Scientist: The target is a bacterial DUF523 domain-containing protein: MSQRSRRVAVLAHCHLNVNTKVLGLAEYAGVRREVVLPLLEAGVGIVQLPCPEATYLGMRRWGMTREQYDVSAYRRHCERILEPTIDTLVALADDTCVIEVVLGVDGSPNCGVTRTCFGYAGGEIEALFAAGDSPRATDAPTAGVFMEVLRTLLADAGLDVVFRGVDEGVADA

The starting antibody Fv, with heavy (HC) and light (LC) chains each numbered sequentially, is: VH: QVQLVQSGAEVKKPGASVKVSCKASGYDFTWYYIHWVRQAPGQGLEWMGYIVPDNGETKYNEKFKGKATMTSDTSASTAYMELSSLRSDDTAVYYCARNGKGINSFGYWGQGTTVTVSS VL: DIVMTQSPSTLSASVGDRVTITCKASQSVRKRLAWYQQKPGKAPKLLISDASTLQSGVPSRFSGSGSGTEFTLTISSLQPDDFATYFCQQYRQATRTFGQGTKLEIK

Modelled complex:
């Protein structure tokens, strides 16, 4: 008898490895237990998404907003890094696996599903300090750039996958 | 008990518009796509598109772009499809349907809404 | 778009007969194919998903087989309740397409 569950969940990179977050923003040690443990106990296989930010800007990037990522070259980057993931999900679906959910990170400009960080208008950093204000990101009720690209690629492949956002960073309780 | 209950039959004149509703119950409305399928009299089934109730995202069959507009109201657990600039060949039964969790076939269907377009 | 072609368009049979309906796809849909039953004035009912998976509550006399471009729906011993129109449907791509239907009539 086959042992495989044929059940699959797709997780934003940080749910399985928070070390790719913008430095200073990690709120748990490595794996987000409250997201991952129920999947393990249910026998659900996990596909981890690549981190679009770390693979584009590295670890020493600024905390940025949706507008700063929403450019064509970056969207092409997202498409490129998702190719192996889409191929994997298509192969799993062709073998009757059920892709149950994509779990994003609400608040993220890339991995948000129902909320993203937005509101930086750009400009010279010196002008911001001269004004005495720091840029403040606010939440927008929109998906992140990476999640938009992922959803389009999945839809083009005929995969109706539900997206859910999990709020950023609460350590194991 | 998963149910999709559609609005009643409509008779319209050419050039008018119509908005069909599909009220869902018995499940979490935001977990599943709502698809729309039409069936002209004596004809087969034709997929029109879907809406993702969670975020309002839509995908249309190219044939119906500009004709159909799909929306949803998550607080009412209701999906809508509006047909504009109606013509006599828009006369059909229009179904809403729900996919299963992670299963992309249509396991649940509304009862259908007959739209008749006549001068 | 993937064109789904059913045969025959109409099938006459008697209670107790074994009937087979065929569905061909214009390109591979792997196993992402469903079969629906529709009675006059009613919504379609899902019988089989993923080419061969029988849905809950569907009688075991229904079976599906096939992969790629050719698929069959078989009713092993036809019952009075089985006279209806049957549709195949692919979901390999975003744009779903249905076969034109097979009307199963009493001989």
């Amino acid at each position: 008898m086959s042992q495989r569950s044929r059940r699959v969940a797709v997780l934003a990179h940080c749910h399985l490895n928070v070390n790719t977050k913008v430095l200073g923003l990690a709120e748990y040690a490595g794996v987000r237990r409250e997201v991952v443990l129920p999947l393990l106990e249910a026998g659900v296989g996990i596909v981890q998404l690549p981190c679009p930010e770390a693979t584009y800007l590295g670890m020493r990037r600024w905390g940025m907003t949706r507008e700063q990522y929403d450019v064509s070259a970056y969207r092409r980057h997202c498409e490129r890094i998702l190719e192996p993931t889409i191929d994997t999900l298509v192969a799993l679906a062709d073998d009757t696996c059920v892709i149950e959910v994509v779990l994003g990170v609400d608040g993220s400009p890339n991995c948000g599903v129902t909320r993203t960080c937005f509101g930086y208008a750009g400009g010279e950093i010196e002008a911001l300090f001269a004004a005495g204000d720091s840029p403040r990101a606010t939440d927008a009720p929109t998906a992140g750039v990476f999640m938009e690209v992922l959803r389009t690629l999945l839809a083009d492949a005929g995969l109706d996958v539900v997206f859910r956002g999990v709020d950023e960073g609460v350590a194991d309780a | 008990q998963v149910q999709l209950v559609q609005s009643g039959a409509e008779v319209k004149k050419p050039g008018a518009s119509v908005k069909v509703s599909c009220k869902a119950s018995g499940y979490d409305f935001t977990w599943y796509y709502i698809h729309w399928v039409r069936q002209a009299p004596g004809q087969g089934l034709e997929w029109m598109g879907y809406i993702v109730p969670d975020n309002g995202e839509t995908k249309y069959n190219e044939k119906f772009k500009g004709k159909a507009t799909m929306t949803s109201d998550t607080s009412a657990s209701t999906a809508y499809m509006e047909l504009s600039s109606l013509r006599s060949d828009d006369t059909a039964v229009y179904y809403c349907a729900r996919n299963g969790k992670g299963i992309n076939s249509f396991g649940y269907w509304g009862q259908g809404t007959t739209v008749t377009v006549s001068s | 778009d993937i064109v789904m072609t059913q045969s025959p368009s109409t099938l006459s049979a008697s209670v107790g007969d074994r009937v087979t309906i065929t569905c061909k796809a214009s390109q591979s849909v792997r196993k992402r194919l469903a079969w629906y039953q529709q009675k006059p004035g009613k919504a379609p009912k899902l019988l089989i998903s993923d080419a061969s998976t029988l849905q809950s509550g569907v009688p075991s006399r229904f079976s599906g087989s096939g992969s790629g471009t050719e698929f069959t729906l078989t009713i092993s011993s036809l019952q009075p309740d089985d006279f209806a129109t049957y549709f195949c449907q692919q979901y390999r791509q975003a744009t779903r397409t249905f076969g034109q239907g097979t009307k199963l009539e009493i001989k």

Colleague: All structures and effects on binding here are computed, not measured.

Scientist: Does HC E57R, in CDR-H2, leave affinity intact?

Colleague: No, predicted affinity drops. The glutamate forms a salt bridge with target R151, and arginine would put like charges together. Repulsion is only an inference, since the variant cannot be placed reliably.

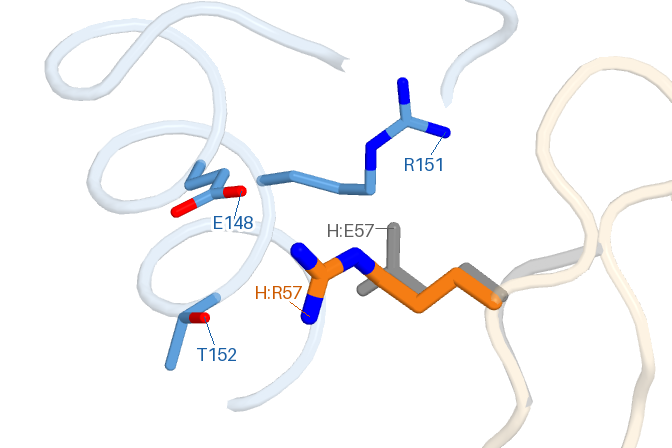
HC E57R overlaid on the template's pose near target E148, R151 and T152, with the old side chain gray, the new one orange and target residues blue. In every panel, a dashed line is a polar contact in that particular model; the description keeps to bonds found in a majority of the models.

Scientist: Is HC Y33R, in CDR-H1, better, worse or the same as the template?

Colleague: Far worse, by prediction. The tyrosine rests against target D160 and hydrogen-bonds to the V161 backbone. Arginine might seem a good partner for an aspartate, but no convincing binding arrangement emerges, suggesting that this spot needs the ring.

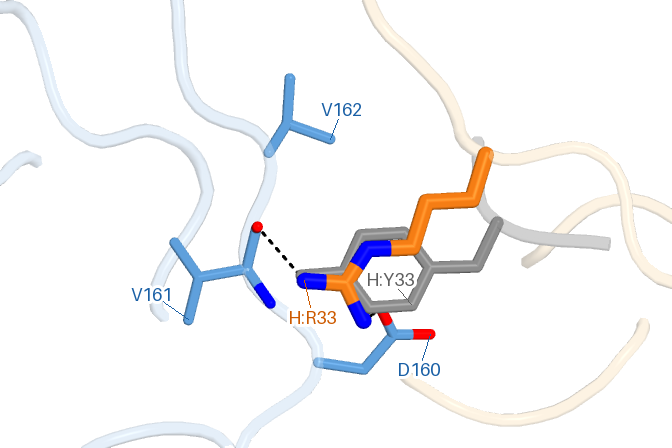
HC Y33R beside target D160, V161 and V162.

Scientist: Does binding get worse or better with HC Y33F?

Colleague: Much better, the predictions say, and this becomes the template. Removing the hydroxyl gives up the hydrogen bond, but the ring now packs against both target D160 and V161. HC N104 also gains a hydrogen bond to the target's G158 backbone. Burying a hydroxyl means stripping away its water, so perhaps the original bond does not repay that cost.

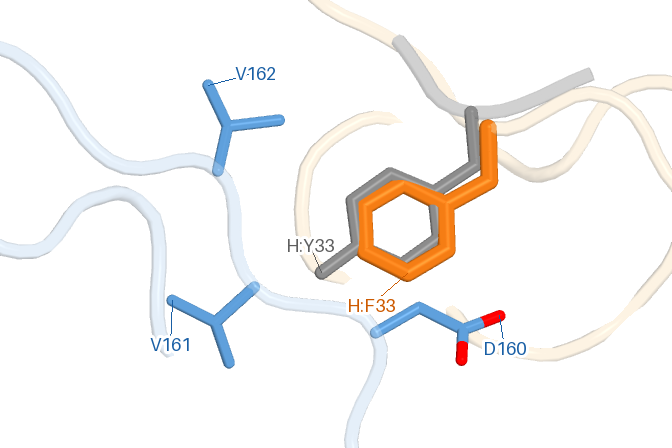
HC Y33F beside target D160, V161 and V162.

Scientist: Does affinity survive LC R32S, in CDR-L1?

Colleague: No, it is predicted to fall sharply. The arginine makes a salt bridge with target D94 and a hydrogen bond to the A157 backbone, whereas serine hardly reaches D94. The damage seems to spread: LC R30 stops packing against target D94, and both HC K59 and LC A94 lose contacts with target D156.

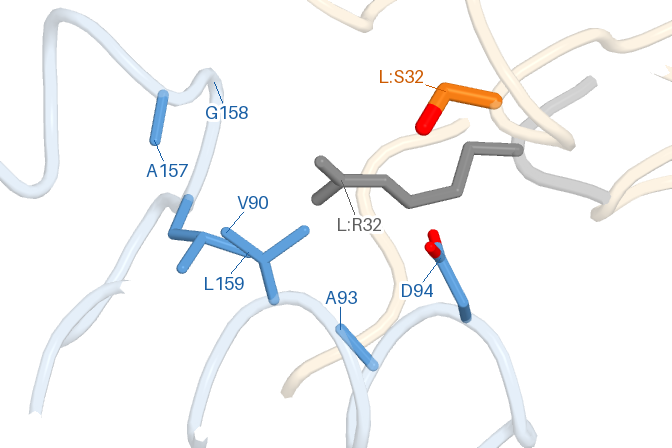
LC R32S among target V90, A93, D94 and A157 to L159.

Scientist: How does HC W31Y, in CDR-H1, compare with the template?

Colleague: Its modelled binding is far worse. Tryptophan lies across target V101, V162 and R164, and with tyrosine there is no dependable model of the complex. The smaller ring probably cannot cover the same surface.

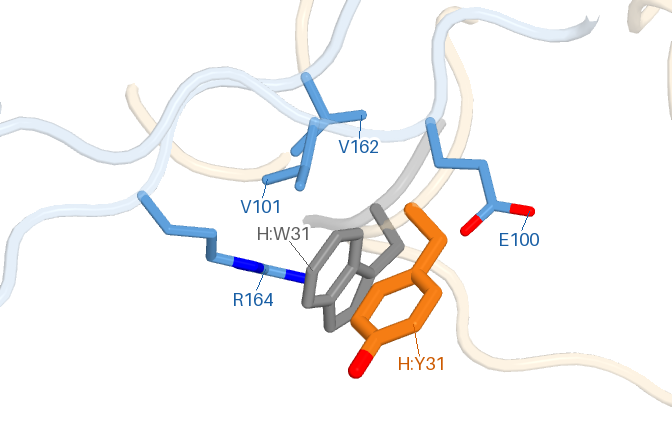
HC W31Y with target E100, V101, V162 and R164.

Scientist: Does LC Q93S, in CDR-L3, weaken or strengthen binding?

Colleague: It strengthens predicted binding, so the swap joins the template. Glutamine only grazes target D156 and G158, and serine just brushes G158. These contacts do not explain the gain.

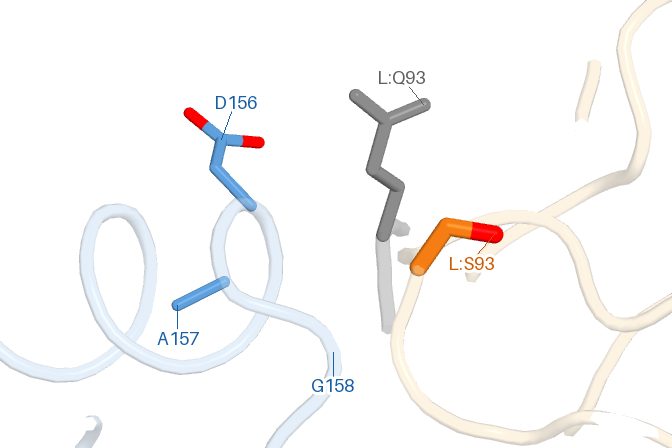
LC Q93S near target D156, A157 and G158.

Scientist: Next door, does LC R92L leave affinity intact?

Colleague: No, computed affinity drops steeply. Arginine both packs against target D94 and pairs with its charge, while the neutral leucine merely skims target D156 to G158. HC K101 picks up packing against target E100, but LC K31, R32 and A94 lose theirs against target T96, A93 and D156, respectively.

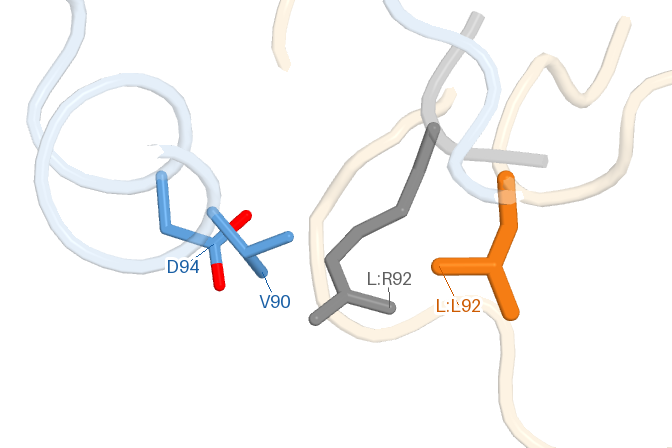
LC R92L with target V90 and D94.

Scientist: And is LC R92Y better, worse or the same as the template?

Colleague: Far worse in the predictions. Tyrosine makes the same glancing contacts as leucine, with the same gains and losses elsewhere. Neither an aliphatic nor an aromatic side chain replaces arginine, which points to the salt bridge with target D94 as the important feature.

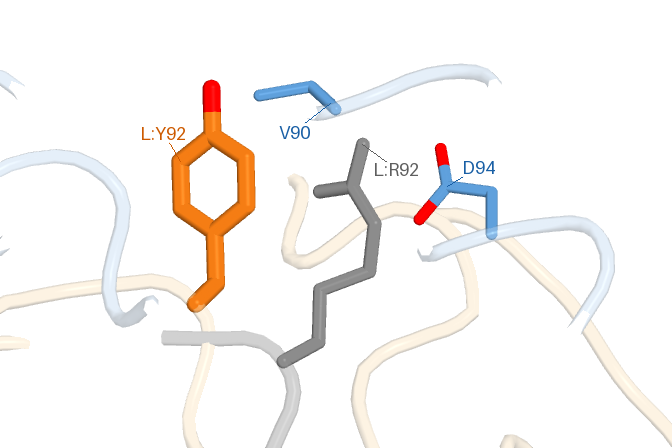
LC R92Y with target V90 and D94.

Scientist: Which way does binding go with HC D54S, in CDR-H2?

Colleague: It is expected to be much weaker. Aspartate forms a salt bridge with target R164, while serine scarcely meets V162 and F163. HC N99 gains a hydrogen bond to target D160, but HC K59 loses its bridge to target D156, and HC N104 its bonds to the target's G158 and D160 backbone. The original charge pair may help position the other loops.

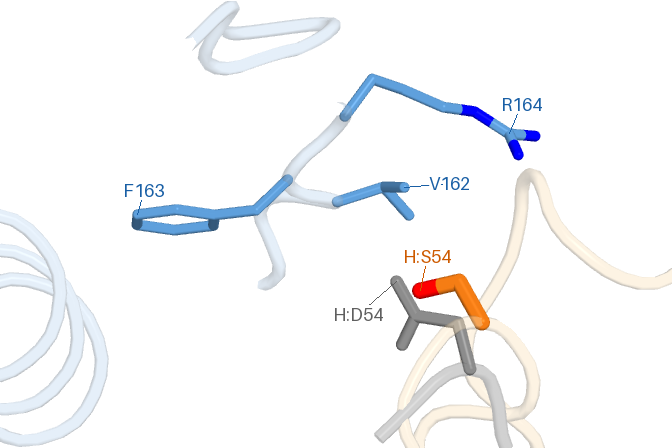
HC D54S near target V162, F163 and R164.

Scientist: Does affinity hold with LC R96Q, in CDR-L3?

Colleague: No, predicted affinity drops. Arginine pairs with the charge of target D160 and hydrogen-bonds to the G158 backbone. Glutamine, shorter and uncharged, makes only faint contact with D160, which likely explains the decline. HC Y50 gains packing there, but HC N104 loses its backbone bond to that residue, HC I103 its packing against target V98, and LC R30 its bridge to target D94.

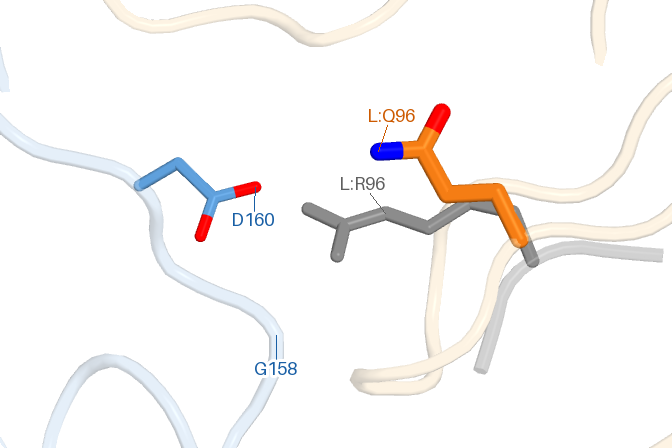
LC R96Q with target G158 and D160.

Scientist: Is LC R30S, in CDR-L1, better, worse or the same?

Colleague: About the same, as modelled, and the template keeps its arginine. Serine trades the salt bridge with target D94 for a hydrogen bond and retains the packing. With LC R32 and R92 also serving that aspartate, the charge here may be dispensable.

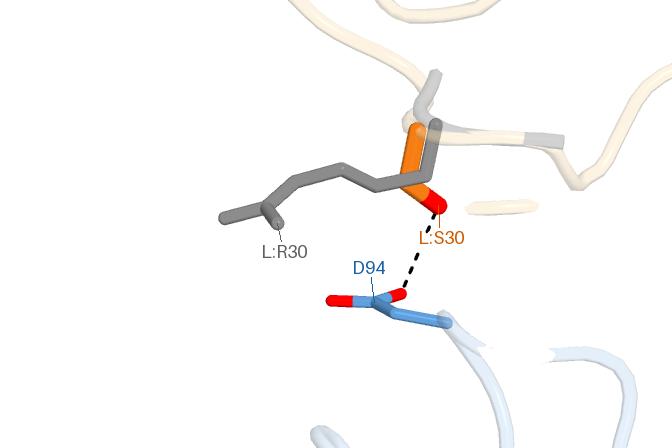
LC R30S beside target D94.

Scientist: Does binding get worse or better with HC N104Y, in CDR-H3?

Colleague: Better, by prediction, and the variant becomes the template. Asparagine hydrogen-bonds to the target backbone at G158 and D160 and rests against D160. Tyrosine packs against target V98, L159 and D160 and bonds to the I99 backbone instead, so it plausibly helps by covering hydrophobic surface while keeping a polar anchor. Elsewhere, HC N99 gains a hydrogen bond to target D160, HC I103 loses its packing against target V98, and LC K31 exchanges packing against target T96 for a salt bridge with D95.

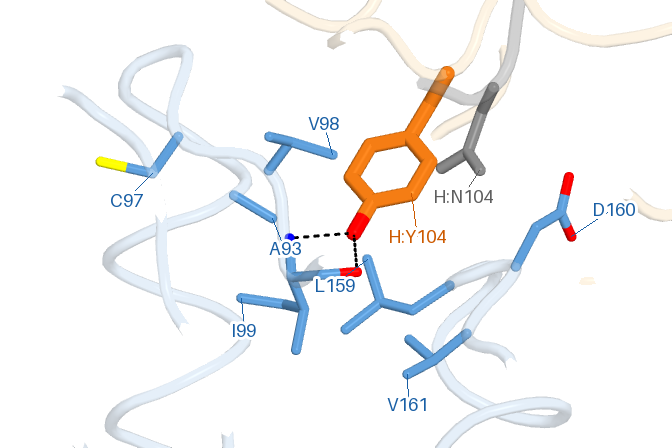
HC N104Y among target residues including V98, I99, L159 and D160.

Scientist: Does LC R32D preserve affinity?

Colleague: No, a large loss is predicted. In this template, arginine lies against target A93 and D94 and forms a salt bridge with the latter. The variant yields no trustworthy placement. Aspartate would probably repel target D94, and, like serine earlier, it lacks arginine's reach and positive charge.

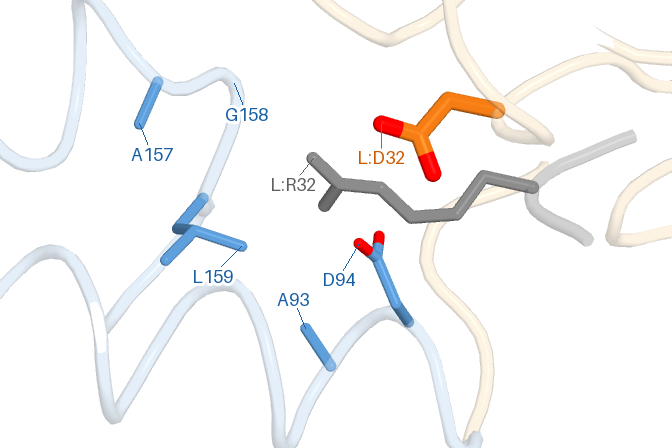
LC R32D among target A93, D94 and A157 to L159.

Scientist: Is HC T30W, in CDR-H1, better than the template, worse or level with it?

Colleague: Far worse for computed binding. Threonine hydrogen-bonds to target R164 through both its backbone and its side chain. Tryptophan makes little contact with R164, and HC D54 loses its salt bridge to it too. The bulky ring seems to disrupt a small polar network.

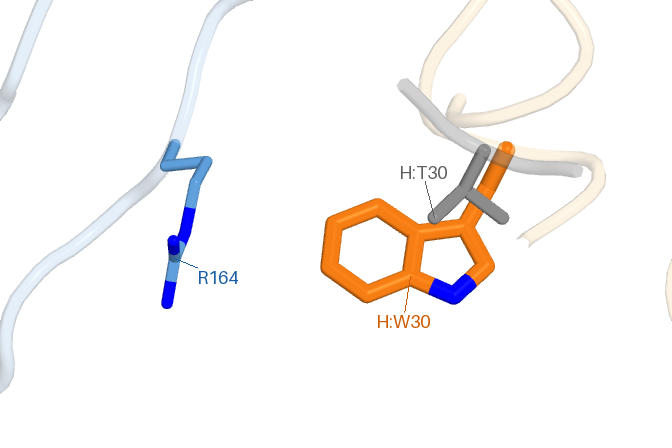
HC T30W beside target R164.

Scientist: With HC Y104 now in the template, does LC R96Q make binding worse or better?

Colleague: Much worse, the predictions indicate. Here arginine packs against target G158, bonds to its backbone and forms the salt bridge with D160. With glutamine, the antibody's position on the target is uncertain. The added tyrosine apparently cannot make up for those interactions.

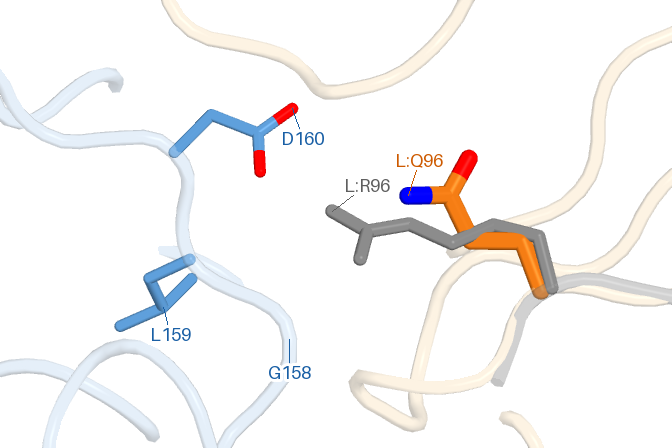
LC R96Q overlaid on the template's pose near target G158, L159 and D160.

Scientist: Which variant ranks best overall?

Colleague: The one carrying HC Y33F/N104Y and LC Q93S. Its interface is modelled with confidence, and it is predicted to bind far better than the start: VH: QVQLVQSGAEVKKPGASVKVSCKASGYDFTWYFIHWVRQAPGQGLEWMGYIVPDNGETKYNEKFKGKATMTSDTSASTAYMELSSLRSDDTAVYYCARNGKGIYSFGYWGQGTTVTVSS VL: DIVMTQSPSTLSASVGDRVTITCKASQSVRKRLAWYQQKPGKAPKLLISDASTLQSGVPSRFSGSGSGTEFTLTISSLQPDDFATYFCQQYRSATRTFGQGTKLEIK

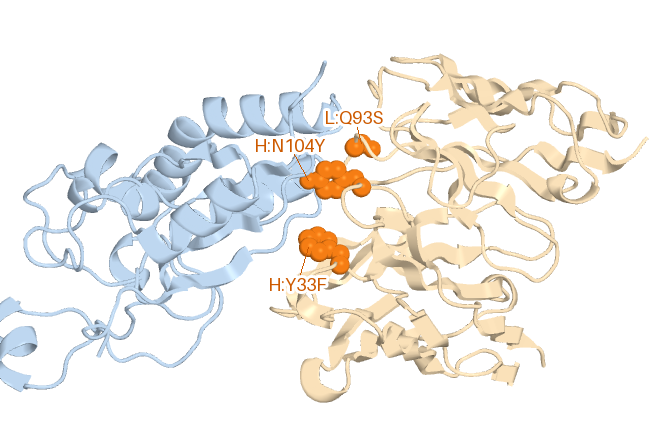
The final complex, with the target pale blue, the antibody pale orange and the side chains from HC Y33F/N104Y and LC Q93S as orange spheres.

Scientist: So what does this target want from a binder?

Colleague: The predictions favor long, positive side chains facing its acidic residues, especially LC R32 and R92 at target D94 and LC R96 at target D160. Its arginines call for acidic or small polar partners: HC E57 at target R151, and HC D54 and T30 at target R164.

They also favor particular rings. HC W31 offers a broad face to target V101, V162 and R164, HC F33 fits against target D160 to V162 without a hydroxyl, and HC Y104 covers target V98 and L159 while bonding to the backbone. Serine is preferred to glutamine at LC 93, for unclear reasons, and is tolerated at LC 30.

The predictions argue against neutralizing or reversing the key charges, adding bulk at HC 30, shrinking the ring at HC 31, or replacing the ring at HC 33 with arginine.